Nanobody variants against a DUF427 domain-containing protein

Target, a DUF427 domain-containing protein from Gammaproteobacteria: MSDRPIKQPGPDHPIDIHPTPGRVVVIADGAIVADSRATLTVSEAGLPDVYYIPRADTDLSLLTPTPLKTYCPYKGEASYFSLPGEQGENAVWSYPKPFPAVAQIKEYLAFYPERVEDIRILPEA

Starting nanobody (VHH): QLQLVESGGGLVQAGGSMRLSCAASRNVQTFEVGWHRQAPGKQRELVAKINYGRTDYADSVKGRFTISRDNTKNTVYLQMNSLKVEDTAVYYCAAWAYSAENGYWGQGTQVTVSS

Structure prediction before any mutation:
Amino acid sequence: MSDRPIKQPGPDHPIDIHPTPGRVVVIADGAIVADSRATLTVSEAGLPDVYYIPRADTDLSLLTPTPLKTYCPYKGEASYFSLPGEQGENAVWSYPKPFPAVAQIKEYLAFYPERVEDIRILPEA
Amino acid sequence: QLQLVESGGGLVQAGGSMRLSCAASRNVQTFEVGWHRQAPGKQRELVAKINYGRTDYADSVKGRFTISRDNTKNTVYLQMNSLKVEDTAVYYCAAWAYSAENGYWGQGTQVTVSS
């Protein structure tokens, strides 16, 4: 842990965090897993945008913690959850102790789009 | 399972315009979607990509091509204006999730620009 590199976002690796306009709905295995108007969008370097959803807007009964951990030198260590369904293994990640540059996403949940049935972003009503 | 089907290619005179469509089998709002092209004997190159509201273009097409998305139709478009003979290629639609290992590709549509 302490011997892992820690990097700061900057011009060579920008990270921008902003509220996602509208409503985000996540569907997996026929069930609504999350439904939020308080999602955060993380735009990072050359990567696709990732939508981080608060746990308060997520049906946590559908999430099963797994032992998988990964490490990002900009964000910290991610913990993982599985969803029901054939493609749901480790489909969800979260940063319980994110680095200060991304503190806003602490304990928010992010979903791999290809491991859920649908992620729908609906305009503000 | 994400399937991508390109359409709209064909023959066009230099200086003309053409619009390509990429129909996705599901919602792709949370995917990065892009157009690539490959001319005979050349390597495939990125032309344009869209990631939610952000767009990026190859220098060779800036100001002439526009990528856009209609989420109600699960369709991504490439509007190509002021076409040049050098734009002749097979155009491929591609989509990536956050993990790059899961890239999805269409079968391509031919664009031929005649002088």

The site combines strand residues of the target, including S43, V50, Y51, W93 and E117 to I121, with loops around P48 and P113. Numbering is sequential along each chain and follows no antibody scheme. Swapped positions always belong to the binder, and each mutant is built on the best design so far. All structures and binding outcomes here come from computation, with nothing measured.

1. The swaps are Q to R at position 29 and T to F at position 30, in CDR1. Q29 rests on target I121 and hydrogen-bonds to its backbone; T30 touches target Y51, P113, I119 and I121. As I read the prediction, the pair is a large loss for binding. No reliable pose emerges. A phenyl ring may crowd the space threonine fills, though the arginine could also be responsible.

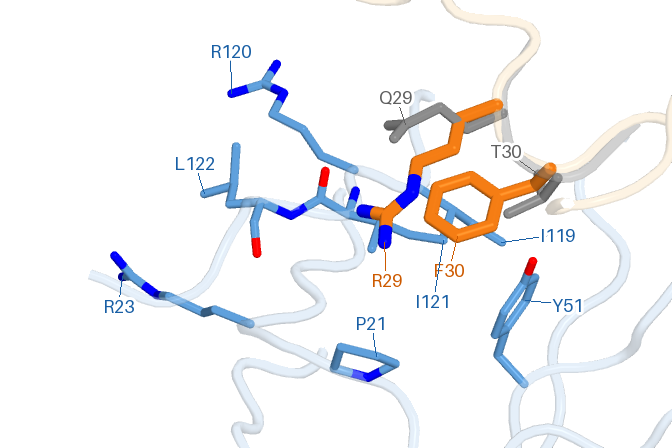
Q29R and T30F, overlaid on the earlier pose near target Y51, I119 and I121, with old side chains gray, new ones orange and target residues blue. Only one of the repeated predictions is pictured each time, with dashes for its possible hydrogen bonds; the text goes by what most predictions agree on, which may be fewer bonds.

2. This mutant combines F to Y at position 31 with N to L at position 102. F31 lies against target P113, while N102, in CDR3, has no lasting contact. The predicted effect on binding is strongly negative. The binder cannot be placed with confidence, so contacts do not show which swap is responsible.

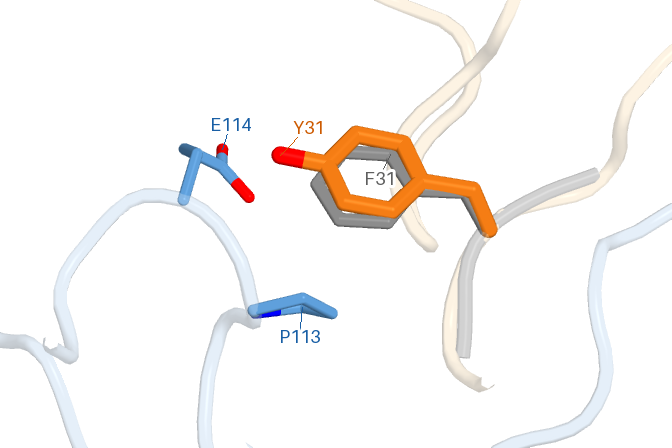
F31Y, overlaid on the earlier pose beside target P113 and E114.

3. The swaps are E to L at position 32 and S to M at position 99. E32 sits on target P48; S99 touches target Y112 and hydrogen-bonds to target E114. This mutant is a keeper, predicted to bind far better, and both swaps carry forward. L32 stays on target P48, M99 meets target L47, and binder A97 and Y104 engage target E114. Leucine plausibly suits the nonpolar proline ring better than a carboxylate does, but neither swap is tested alone.

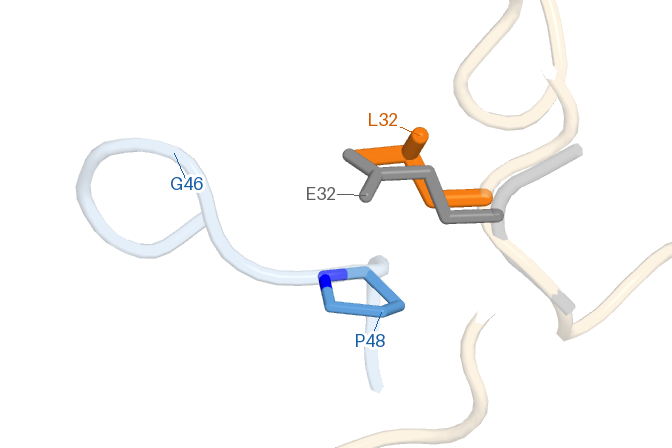
E32L with target G46 and P48.

4. Here T to V at position 30 joins Y to M at position 98. T30 now touches target Y51 and I119, and Y98 spans target L47, P48, V50 and W93. With these swaps introduced, predicted affinity falls. V30 adds target P113 and I121, but M98 reaches only target V50 and Y112. A flexible methionine probably covers this patch less well than a broad ring; losing the threonine hydroxyl may also matter.

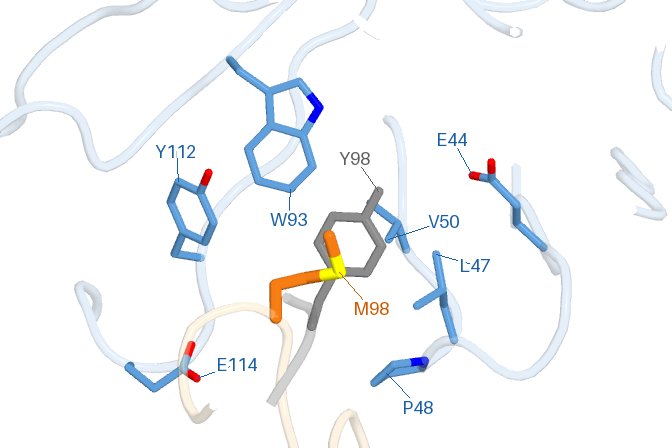
Y98M among target L47, P48, V50, W93 and Y112.

5. The swaps are F to W at position 31 and N to H at position 51. F31 contacts target P113; binder N51, in CDR2, rests on target P48 and hydrogen-bonds to the backbone of target L47 and D49. In predicted binding, the mutant is far inferior to the best design so far. Its pose is uncertain. Both side chains grow, and histidine may miss the backbone bonds that the small amide makes.

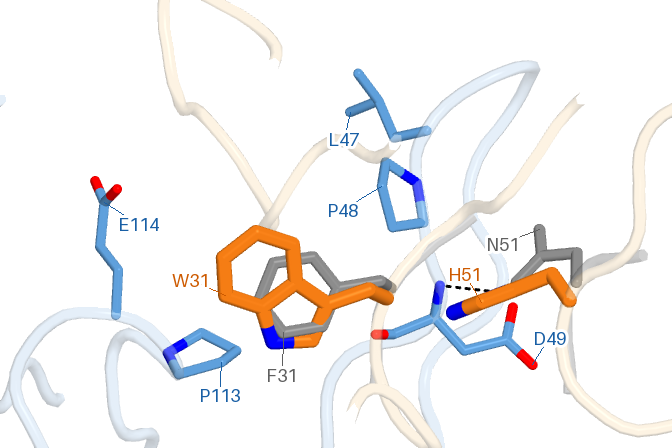
F31W and N51H with target L47, P48, D49 and P113.

6. This mutant carries R to F at position 26 and T to S at position 30. R26 only grazes target P113, E114 and V116, while T30 leans on target Y51 and I119. With these swaps, the binder is expected to bind much less avidly. No dependable pose results. Serine lacks a methyl group that may be needed for packing, although the change at 26 could contribute.

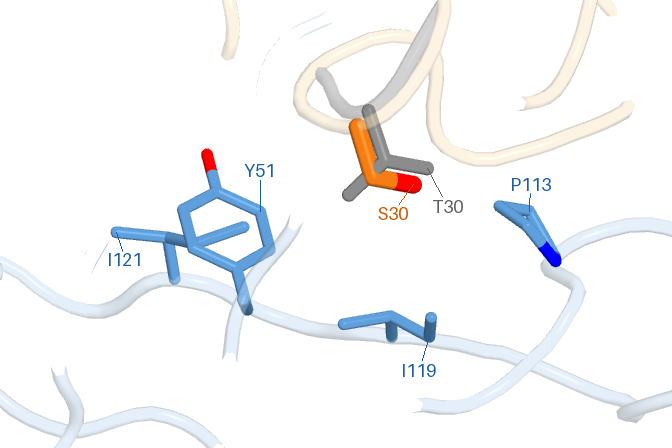
T30S with target Y51, P113, I119 and I121.

7. The swaps are Q to M at position 29 and T to D at position 30. Q29 bonds to the backbone of target I121, and T30 contacts target Y51 and I119. The way I see it, this is a large predicted loss. The complex is not confidently modelled. Methionine lacks glutamine's amide, and aspartate would bring a charge to a largely nonpolar patch; either could be costly.

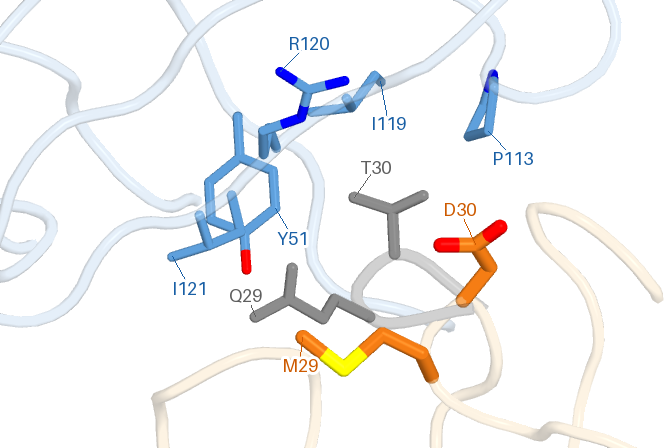
Q29M and T30D with target Y51, I119 and I121.

8. In CDR3, A to G at position 97 accompanies N to D at position 102. A97 touches target E114; N102 has no steady partner. The computed effect on binding is strongly negative. G97 only skims the target, and binder Y104 loses target E114, although the backbone of binder Y98 gains a bond to it. Glycine may loosen the loop, or the added negative charge may be unwelcome at this acidic site.

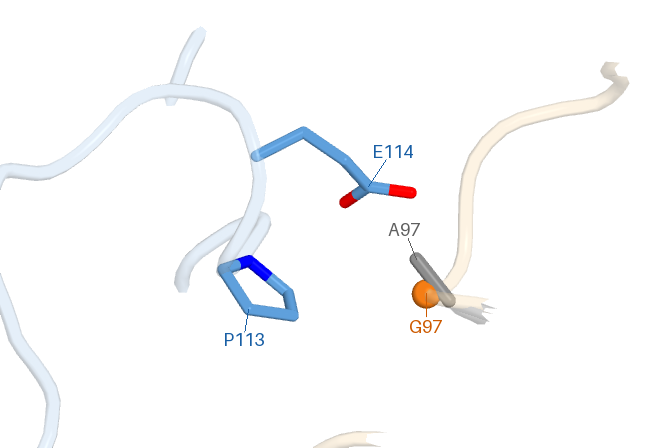
A97G beside target P113 and E114.

9. The swaps are W to F at position 96 and A to S at position 100. W96 just brushes target P48, as A100 does target E114. This mutant is a keeper, predicted to bind better, and both swaps carry forward. S100 hydrogen-bonds to target E114, while F96 remains marginal. Elsewhere, binder N27 gains a bond to the backbone of target I119, and binder M99 leaves target L47. The new hydroxyl is a plausible cause, though F96 may share the credit.

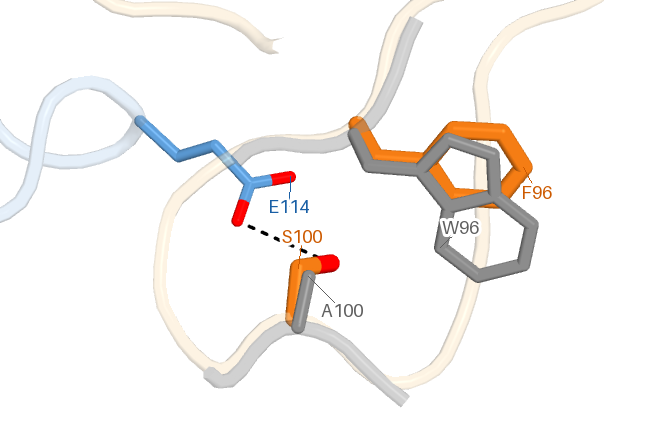
W96F and A100S with target E114.

10. This mutant has T to I at position 30 and N to I at position 51. T30 meets target Y51 and I119; N51 bonds to the backbone of target L47 and D49. With both introduced, predicted affinity falls steeply. No trustworthy pose remains. Isoleucine's side chain cannot form hydrogen bonds, which likely matters at 51 and perhaps at 30.

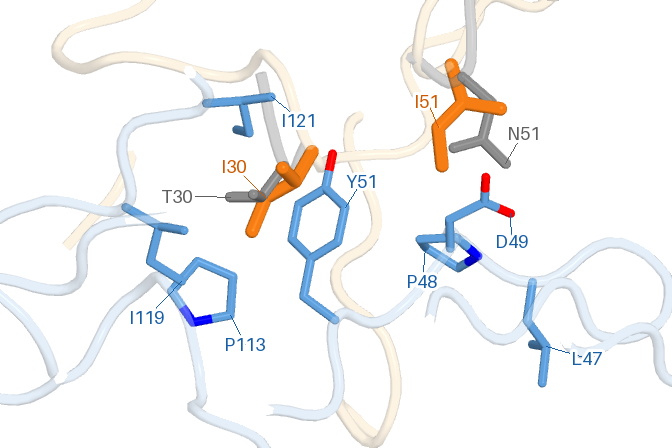
T30I and N51I with target L47, D49, Y51 and I119.

11. In CDR2, N to I at position 51 is paired with R to N at position 54. N51 holds the target loop around P48; R54 hydrogen-bonds to target S43 and forms a salt bridge with target D49. The prediction makes this binder far inferior to the best design so far. Its placement is unresolved, presumably because both the amide at 51 and the positive charge at 54 are gone.

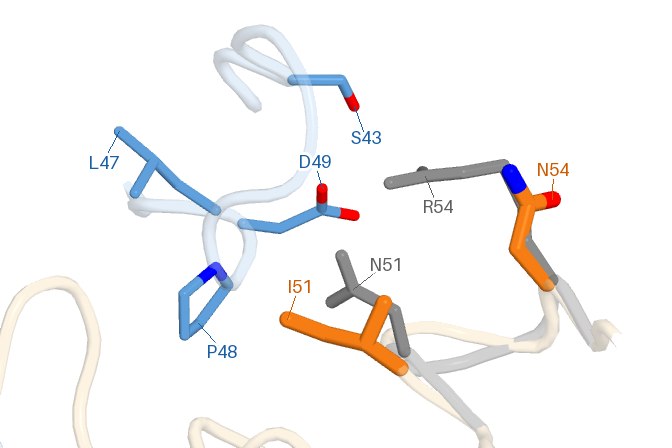
N51I and R54N, overlaid on the earlier pose near target S43, L47, P48 and D49.

12. The swaps are N to R at position 27 and Y to M at position 98. N27 hydrogen-bonds to target D118 and the backbone of target I119; Y98 covers target L47, P48, V50, W93 and Y112. The binder is expected to bind much less avidly. There is no reliable pose. Losing the ring probably hurts, as suggested by mutant 4, and arginine may be too long to reproduce asparagine's bonds.

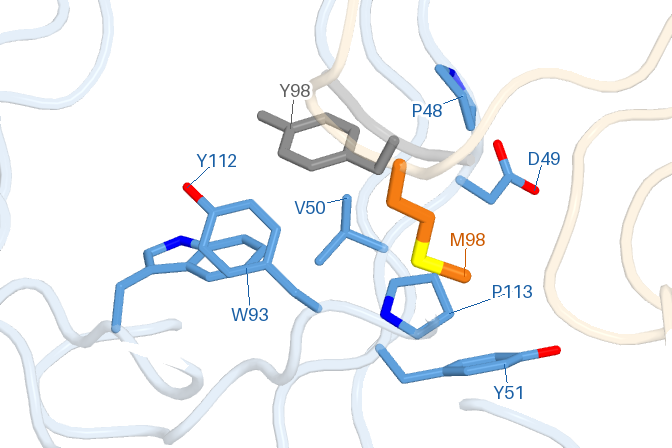
Y98M with target P48, V50, W93 and Y112.

13. Here L to I at position 32 joins N to I at position 51. Both old residues touch target P48, and N51 bonds to the backbone on either side of it. I read the result as a large loss in predicted binding. The pose is again uncertain, as in every mutant with isoleucine at 51. That points to the missing amide without clearing the swap at 32.

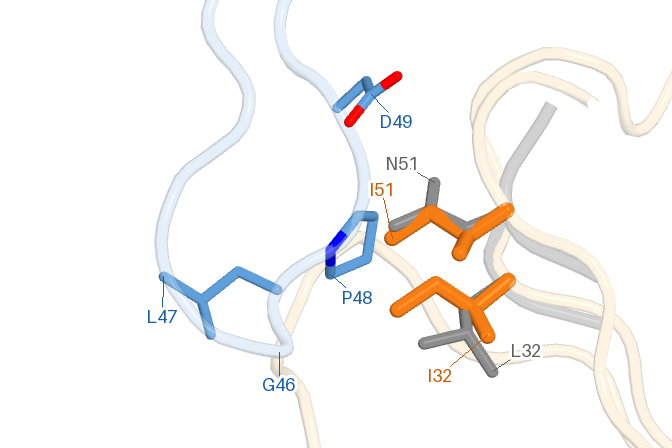
L32I and N51I, overlaid on the earlier pose near target L47, P48 and D49.

14. The swaps are T to F at position 30 and L to G at position 32. T30 rests against target Y51 and I119, and L32 against target P48. The modelled effect on binding is strongly negative. No convincing pose is found. Phenylalanine may be too bulky, as in mutant 1, while glycine leaves no side chain to cover the proline.

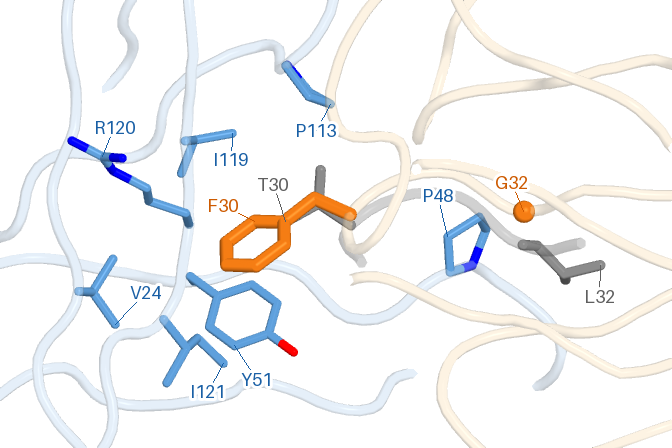
T30F and L32G with target P48, Y51, I119 and I121.

15. This mutant combines F to Y at position 31 with Y to G at position 52. F31 touches target P113, and Y52 touches target I121. It is a keeper, predicted to bind far better, and both swaps carry forward. Y31 stays on target P113, G52 only grazes target D49 and Y51, and binder R26 gains a bond to the backbone of target E117. The contacts do not readily explain so large a gain. Removing the ring at 52 may let CDR1 settle; tyrosine at 31 also appears in mutant 2, so it guarantees nothing by itself.

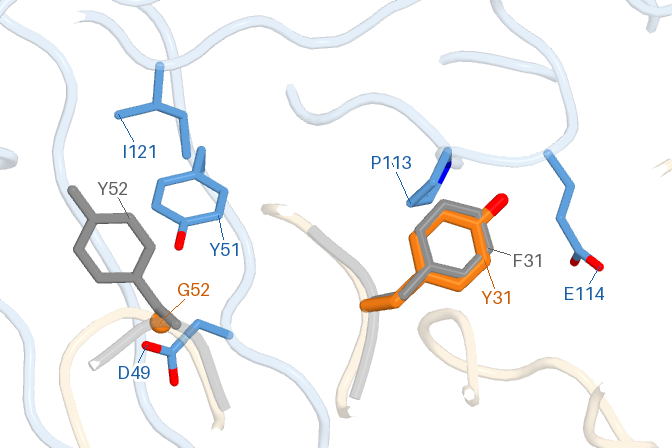
F31Y and Y52G with target D49, Y51, P113 and I121.

16. The swaps are T to Y at position 30 and Y to F at position 31. T30 contacts target Y51, P113 and I119, and Y31 contacts target P113. With these introduced, predicted affinity falls sharply. Y30 trades target P113 for I121, while F31 keeps its partner. Binder R26 and N27 lose their bonds to target E117 and D118, respectively, suggesting that a ring at 30 displaces CDR1.

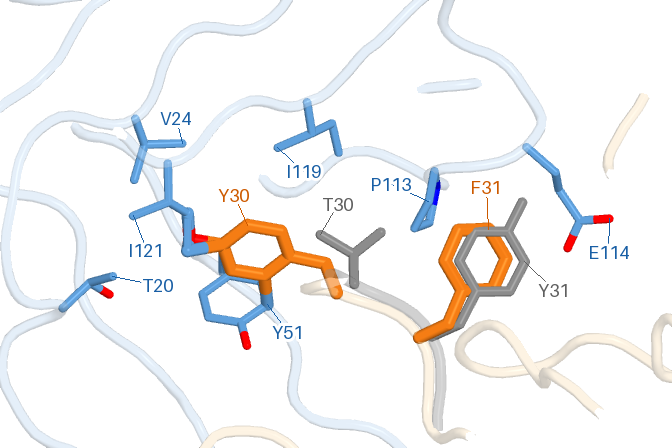
T30Y and Y31F with target Y51, P113, I119 and I121.

The best design overall is mutant 15, predicted to bind far better than the start. It carries F to Y at 31, E to L at 32, Y to G at 52, W to F at 96, S to M at 99 and A to S at 100.

Final sequence: QLQLVESGGGLVQAGGSMRLSCAASRNVQTYLVGWHRQAPGKQRELVAKINGGRTDYADSVKGRFTISRDNTKNTVYLQMNSLKVEDTAVYYCAAFAYMSENGYWGQGTQVTVSS

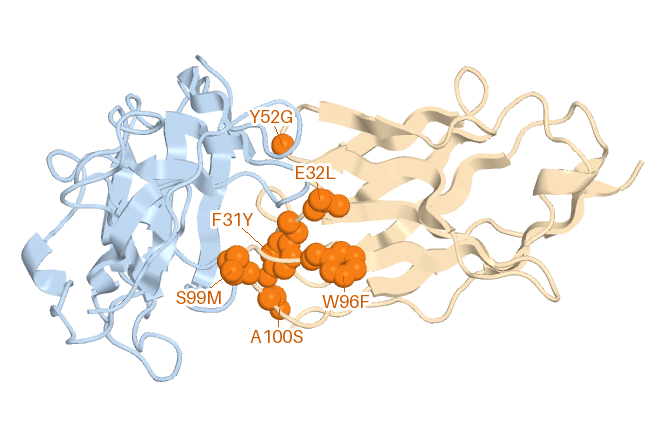
The whole final complex, with the target pale blue, the binder pale orange and side chains that differ from the start as orange spheres.

Because swaps come in pairs, preferences at single positions are inferences. In CDR1, the predictions favor R26, N27 and Q29 hydrogen-bonding along the target backbone between P113 and I121, a compact threonine at 30, a ring at 31 against target P113, and leucine at 32 on target P48. In CDR2, they favor asparagine at 51 for the target loop's backbone, arginine at 54 for target S43 and D49, and glycine at 52, at least alongside binder Y31. In CDR3, they favor a broad aromatic at 98 over target V50 and W93, with binder A97 and the hydroxyl-bearing S100 and Y104 around target E114.

The predictions argue most consistently against replacing binder T30 or N51, since every mutant that does so fares worse. They also disfavor the mutants with methionine at 98 or glycine at 32 or 97.